# Substitutions in an antibody Fv against a bacterial YdhG-like protein

The target, a bacterial YdhG-like domain-containing protein: MAAEKTIDAYILGLGDWRGEIVAALRHLIREAAPETRESIKWAQPVFESHGPFAYIKAFPRQVNFGFWRGADLDDPEGLLIGDGDRMRHVTITAPDQMRPDVFTAWVRQAVALNAAKGDPTRNR

The starting Fv, numbered sequentially along its heavy (H:) and light (L:) chains: VH: EVQLVESGAEVKKPGSSVKVSCKASGGSFDNKAVSWVRQAPGQGLEWMGGIYPIYGLANYAQKFQGRVTITADRSTSTVYMELSGLRSEDTAVYYCARRGTRKGVDGWALWGRGTLVTVSS VL: QSVLTQPPSASGTPGQRVTISCSGSSSNIGDYYVYWYQQLPGTAPKLLIYRDDQRPSGVPDRFSGSKSGTSASLAISGLRSEDEADYYCATYDDSLIQNVFGGGTKLTVL

All structures and binding outcomes were computed predictions, not measurements.

Trial 1. Serine was put in place of L:Gly30, a CDR-L1 residue that grazed the target's Arg61 (target residues carry no prefix). Against the working design, meaning the best so far, predicted binding was equivalent. Serine also only grazed Arg61, apparently adding nothing, and was not kept.

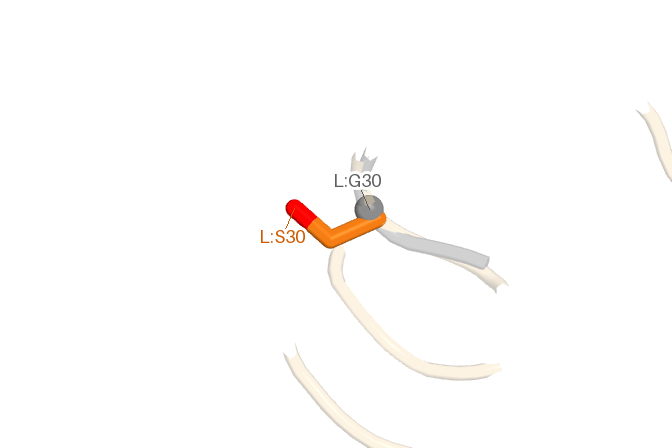
Serine in place of L:Gly30, with the old residue gray, the new one orange and no target residue (blue in later close-ups) near enough to draw. Each close-up shows one of several predicted models, with close polar atoms joined by dashes; the description keeps to bonds found in a majority of the models.

Trial 2. Aspartate replaced H:Thr101, alanine H:Gly107 and aspartate L:Tyr32. The first two, in CDR-H3, had no steady target contact; the tyrosine, in CDR-L1, lay against Arg18 and Pro60. Together they shifted predicted binding very unfavorably and were dropped. No reliable pose emerged, so lost aromatic packing was only a possible cause.

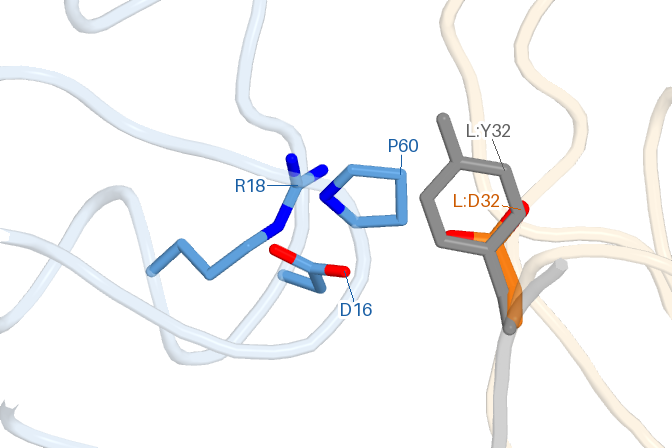
Aspartate in place of L:Tyr32, laid onto the earlier pose beside Asp16, Arg18 and Pro60.

Trial 3. Arginine went in place of H:Tyr52 and lysine in place of H:Arg99. The CDR-H2 tyrosine had packed against Ile11, Gly19 and Glu20 and hydrogen-bonded to the Leu14 and Asp16 backbone; the CDR-H3 arginine had salt-bridged Glu20 and touched Pro95. The predicted binding outlook was strongly negative, and neither was kept. The complex could not be modelled with confidence, perhaps because two anchors around Glu20 changed at once.

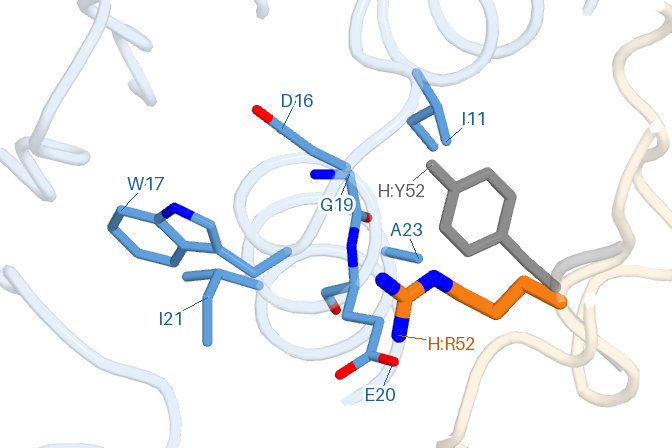
Arginine in place of H:Tyr52, laid onto the earlier pose near Ile11, Asp16, Gly19 and Glu20.

Trial 4. In CDR-L3, tryptophan replaced L:Tyr92, which touched Gly15 and hydrogen-bonded to the Gly13 backbone, and asparagine replaced L:Ile97, which rested on Gly13. The variant was predicted to bind more strongly and became the working design. Tryptophan covered Gly13, Leu14 and Gly15, while asparagine only brushed Leu12 and Gly13. A broad ring plausibly suited the backbone that glycines leave exposed, although neither substitution was tested alone.

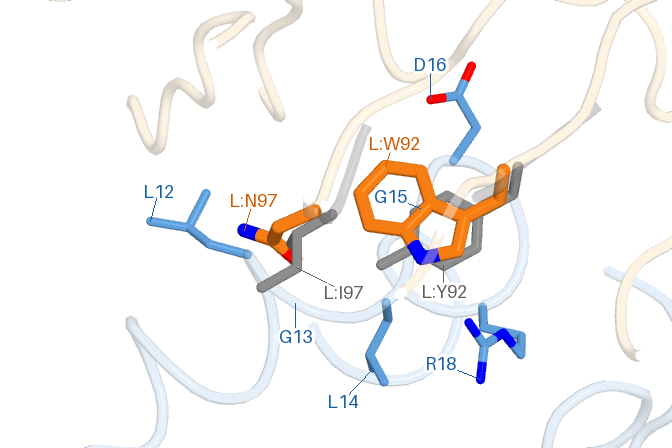
Tryptophan in place of L:Tyr92 and asparagine in place of L:Ile97, beside Leu12 through Gly15.

Trial 5. Phenylalanine replaced H:Asn31 and tyrosine H:Ala33, both in CDR-H1, and leucine replaced H:Lys103 in CDR-H3. The asparagine had no steady contact, the alanine touched Asp16 and Glu20, and the lysine touched Asp96. Against the working design, predicted binding was stronger, and all three were carried forward. Phenylalanine settled on Ala23, Ala24 and His27; tyrosine met Gly15 and Glu20, preserving a backbone hydrogen bond to the latter; leucine still touched Asp96. Covering the helix's small alanines may have contributed to the joint gain.

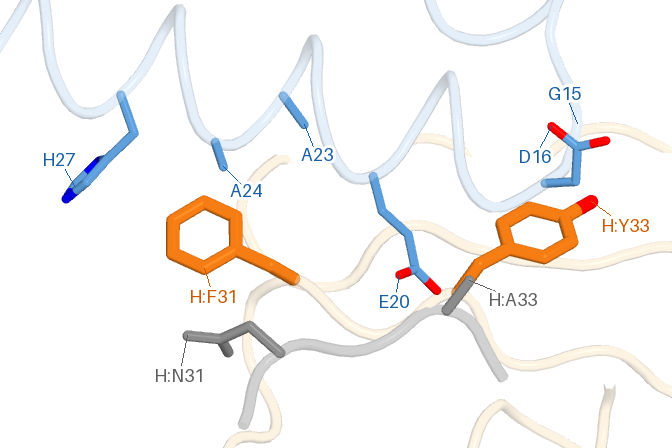
Tyrosine in place of H:Ala33 and phenylalanine in place of H:Asn31, with Gly15, Glu20, Ala23, Ala24 and His27.

Trial 6. Arginine replaced H:Phe31, glutamate L:Tyr32 and threonine L:Trp92. These rings had covered, respectively, the helix around Ala24, the Arg18 and Pro60 pair, and Gly13 through Gly15. The set shifted predicted binding very unfavorably and was discarded. No dependable pose remained, possibly because three aromatic contacts were surrendered together.

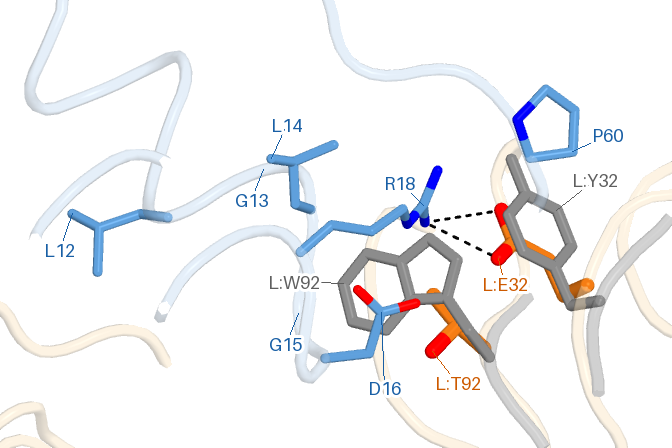
Threonine in place of L:Trp92 and glutamate in place of L:Tyr32, with Gly13, Gly15, Arg18 and Pro60.

Trial 7. Leucine went in place of L:Arg51, a CDR-L2 residue hydrogen-bonded to the Thr93 backbone, and glutamates in place of L:Asp94 and L:Asn97, which skimmed the target near Gly13. The predicted outlook was strongly negative, and none was kept. Leucine merely grazed Trp17, neither glutamate held a contact, and H:Tyr52 lost its backbone hydrogen bonds. The missing Thr93 bond was probably part of the cost.

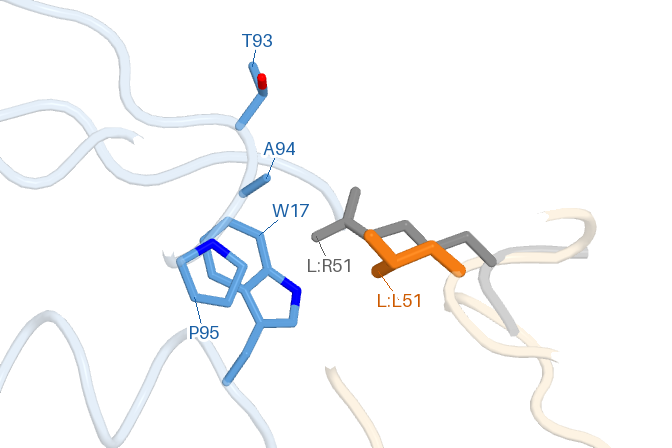
Leucine in place of L:Arg51, near Trp17, Thr93, Ala94 and Pro95.

Trial 8. Phenylalanine replaced L:Tyr35, which lightly touched Trp17 from CDR-L1. The variant was predicted to bind less strongly, so tyrosine stayed. Phenylalanine made no steady contact, and hydrogen bonds from H:Asp106 to Trp17 and H:Tyr52 to Asp16 disappeared, although H:Trp108 gained one to Asp16. The hydroxyl may have helped to position neighboring residues.

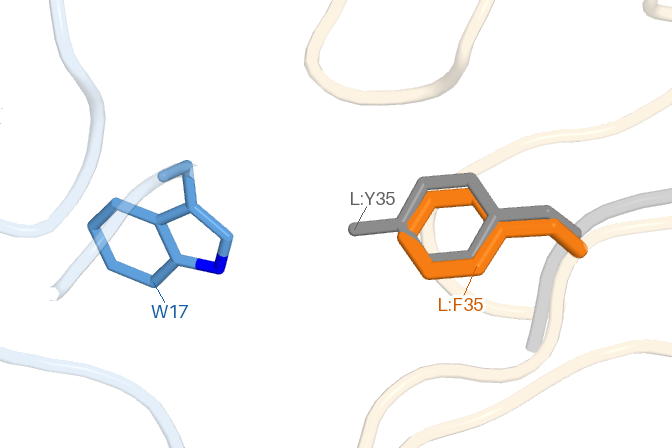
Phenylalanine in place of L:Tyr35, beside Trp17.

Trial 9. Glycine replaced H:Leu103, which packed against Asp96. Against the working design, predicted binding was stronger, and glycine was carried forward. Its main chain hydrogen-bonded to that of Asp96. Glycine's flexibility probably let the loop adopt a bonding geometry seen with neither lysine nor leucine.

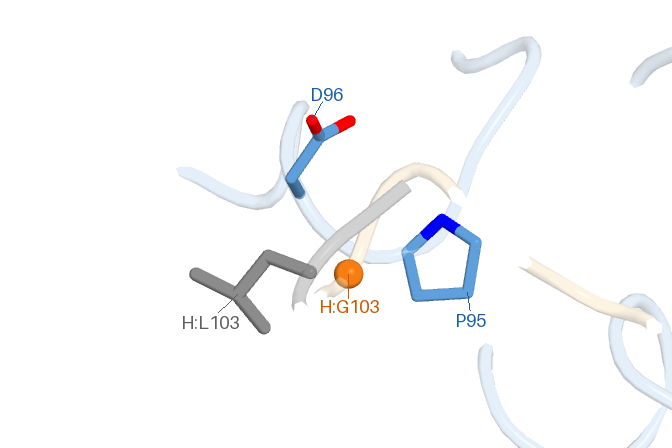
Glycine in place of H:Leu103, beside Pro95 and Asp96.

Trial 10. Phenylalanines went in place of H:Leu57, which rested on Asp8, Ile11 and Leu12 from CDR-H2, and H:Gly103, the main-chain partner of Asp96. The pair shifted predicted binding very unfavorably and was dropped. H:Phe57 reached no new partners, H:Phe103 traded the hydrogen bond for packing, and H:Tyr52 lost its bond to Asp16. Added bulk apparently disturbed the fit.

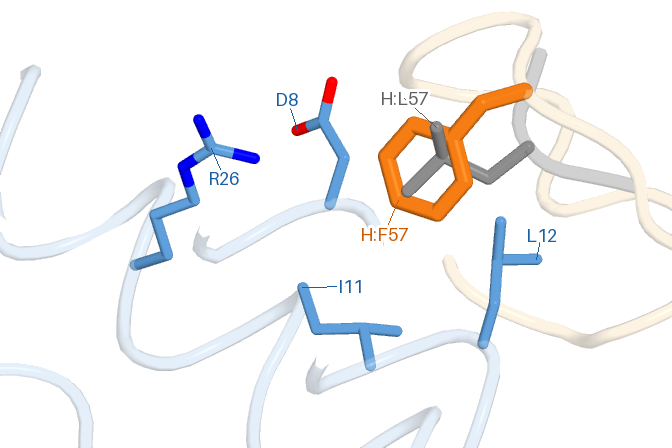
Phenylalanine in place of H:Leu57, with Asp8, Ile11, Leu12 and Arg26.

Trial 11. Proline replaced H:Ile54, which brushed Ala23 and His27 from CDR-H2, and aspartate replaced L:Tyr32, which lay against Arg18 and Pro60. The predicted outlook was strongly negative, and neither was kept. Proline held no contact, aspartate sat near the like-charged Asp16, and H:Phe31 left Ala23 and Ala24. Both repulsion and lost packing were plausible causes.

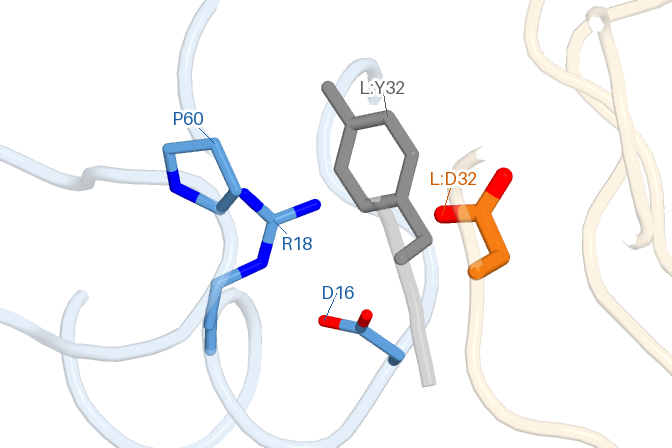
Aspartate in place of L:Tyr32, with Asp16, Arg18 and Pro60.

Trial 12. Aspartate went in place of L:Arg51, the hydrogen-bond partner of the Thr93 backbone. The variant was predicted to bind less strongly, so arginine stayed. Aspartate made no steady contact, and L:Tyr33 slipped off Trp17. Like leucine earlier, it presumably lacked the reach and the donor groups to engage Thr93.

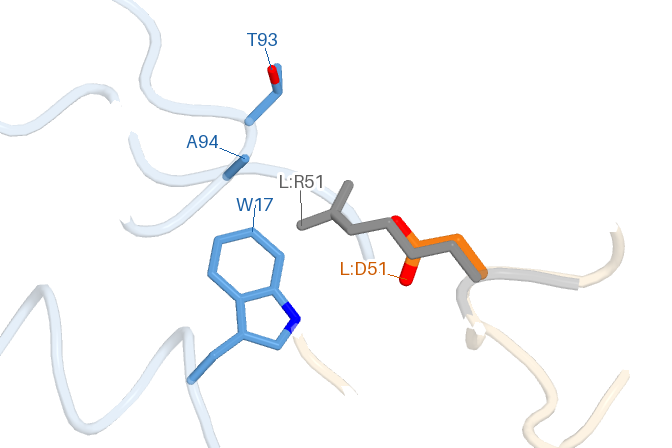
Aspartate in place of L:Arg51, near Trp17, Thr93 and Ala94.

Trial 13. Glycine replaced H:Asp106, which packed against and hydrogen-bonded to Trp17 from CDR-H3, and leucine replaced L:Asp52, which salt-bridged Arg61 from CDR-L2. Against the working design, predicted binding was far weaker, and both were dropped. Glycine scarcely reached Trp17, leucine held no contact, and H:Gly104 lost its backbone bond to Asp96. Each carboxylate had probably served a target donor, though their shares were not separated.

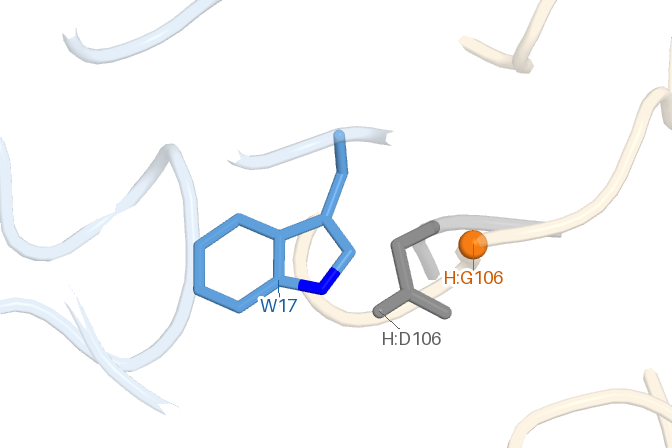
Glycine in place of H:Asp106, beside Trp17.

Trial 14. In CDR-H2, valine replaced H:Tyr52, phenylalanine H:Tyr55 and proline H:Ala58. H:Tyr52 had packed against Ile11, Leu12, Gly19 and Glu20 and bonded to the Gly15 and Asp16 backbone. H:Tyr55 had touched Ala23 and Arg26 and bonded to the His27 backbone, while the alanine grazed Leu12. The set shifted predicted binding very unfavorably and was discarded. Valine only brushed Ala23, phenylalanine added Ile11 but lost the hydrogen bond, and proline still grazed Leu12. Valine was probably too short to fill the vacated space.

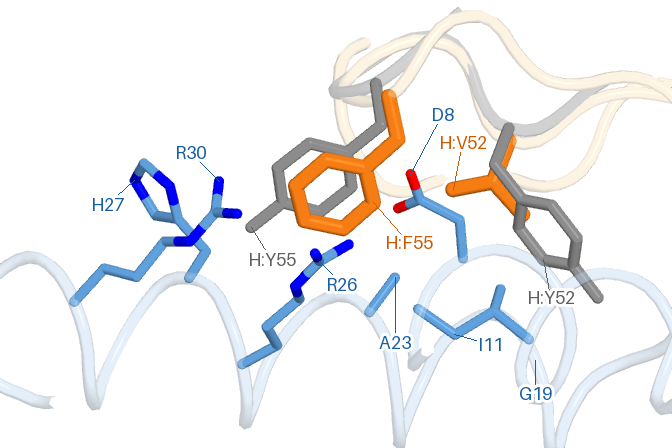
Phenylalanine in place of H:Tyr55 and valine in place of H:Tyr52, with Ile11, Gly19, Ala23, Arg26 and His27.

Trial 15. Asparagine alone went in place of H:Tyr52, which spanned Ile11 to Glu20. The predicted outlook was strongly negative, and tyrosine stayed. Asparagine made only a hydrogen bond to the Gly19 backbone, while H:Phe31 lost both alanines and H:Asn59 stopped packing against Leu12. A small polar group seemingly could not make up for the nonpolar surface removed.

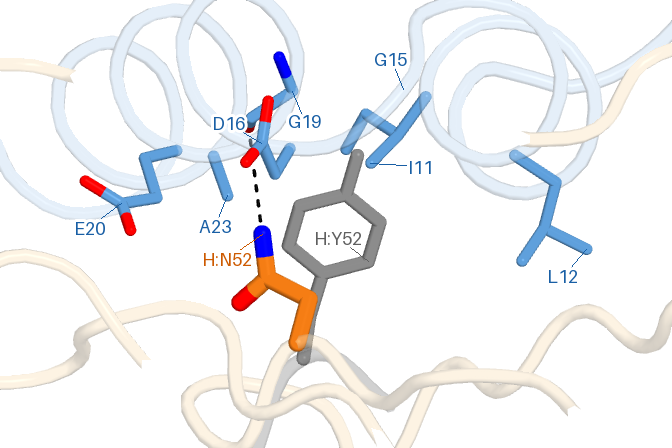
Asparagine in place of H:Tyr52, with Ile11, Leu12, Gly19 and Glu20.

Trial 16. Leucines replaced both H:Tyr52, with its contacts from Ile11 to Glu20, and H:Tyr55, which met Ala23, Arg26 and His27. The variant was predicted to bind about as strongly as the working design, which stayed unchanged. H:Leu52 touched Glu20, H:Leu55 moved onto Ile11 and Leu12, and H:Trp108 gained a hydrogen bond to Asp16, while the Arg61 salt bridge was lost. The leucines may have shared the first tyrosine's packing role between them.

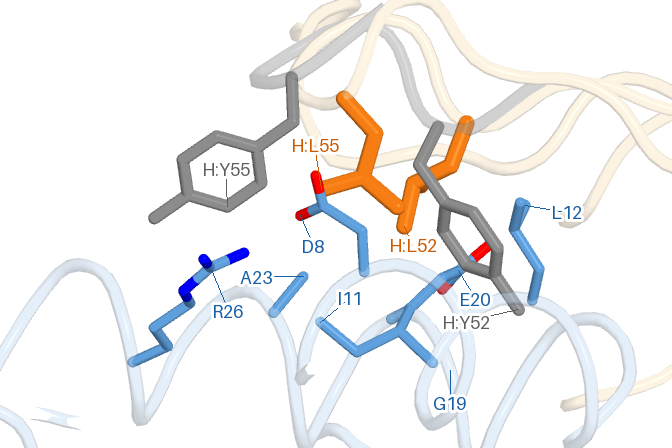
Leucines in place of H:Tyr52 and H:Tyr55, with Ile11, Leu12, Glu20, Ala23 and Arg26.

Trial 17. Leucines replaced H:Phe31, which covered Ala23, Ala24 and His27, and H:Tyr52, which spanned Ile11 to Glu20; proline replaced H:Leu57, which rested on Asp8, Ile11 and Leu12. Against the working design, predicted binding was weaker, and none was kept. H:Leu31 lost His27, H:Leu52 met Glu20 and Ala23, proline only skimmed Asp8 and Leu12, and the Arg61 salt bridge was again lost. This time no substituted residue took over Ile11 and Leu12, which may explain the difference.

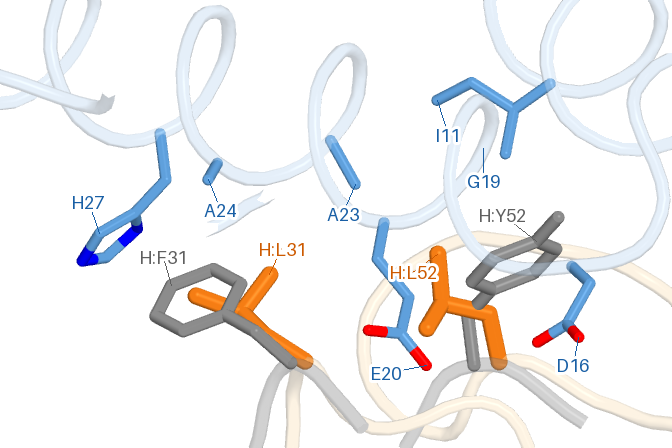
Leucines in place of H:Tyr52 and H:Phe31, with Ile11, Glu20, Ala23, Ala24 and His27.

The best design overall came from trial 9. It carried H:Phe31, H:Tyr33, H:Gly103, L:Trp92 and L:Asn97, had a confidently modelled interface, and was predicted to bind far more strongly than the starting Fv.

Its sequence: VH: EVQLVESGAEVKKPGSSVKVSCKASGGSFDFKYVSWVRQAPGQGLEWMGGIYPIYGLANYAQKFQGRVTITADRSTSTVYMELSGLRSEDTAVYYCARRGTRGGVDGWALWGRGTLVTVSS VL: QSVLTQPPSASGTPGQRVTISCSGSSSNIGDYYVYWYQQLPGTAPKLLIYRDDQRPSGVPDRFSGSKSGTSASLAISGLRSEDEADYYCATWDDSLNQNVFGGGTKLTVL

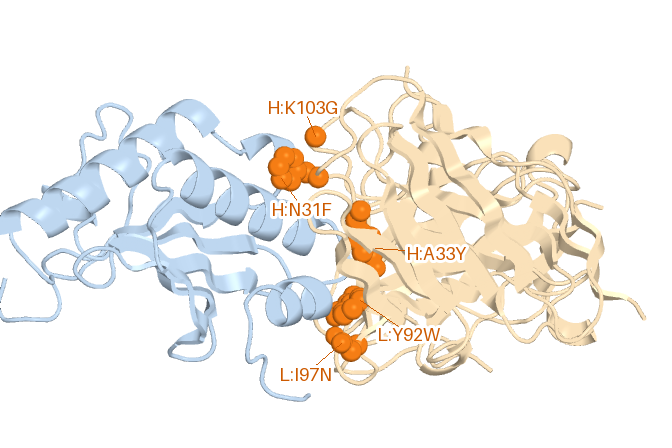
The final complex, with the target pale blue, the binder pale orange and side chains that differ from the start as orange spheres.

The predictions favored nonpolar cover over the target's helices and glycine-rich turn: H:Tyr52 and H:Leu57 on Ile11 and Leu12, H:Phe31 on Ala23, Ala24 and His27, L:Trp92 and H:Tyr33 around Gly15, and L:Tyr32 on Arg18 and Pro60. Most of these preferences were inferred from combined substitutions, and paired leucines could stand in for H:Tyr52 and H:Tyr55.

Around that cover, the favored design placed matched polar partners: H:Arg99 for Glu20, H:Asp106 for Trp17, L:Asp52 for Arg61 and L:Arg51 for the Thr93 backbone, with glycine at H:103 meeting the main chain of Asp96. The predictions argued against short or charged residues in place of H:Tyr52, acids in place of L:Tyr32, bulk at H:103, and removing either the L:Arg51 guanidinium or the L:Tyr35 hydroxyl.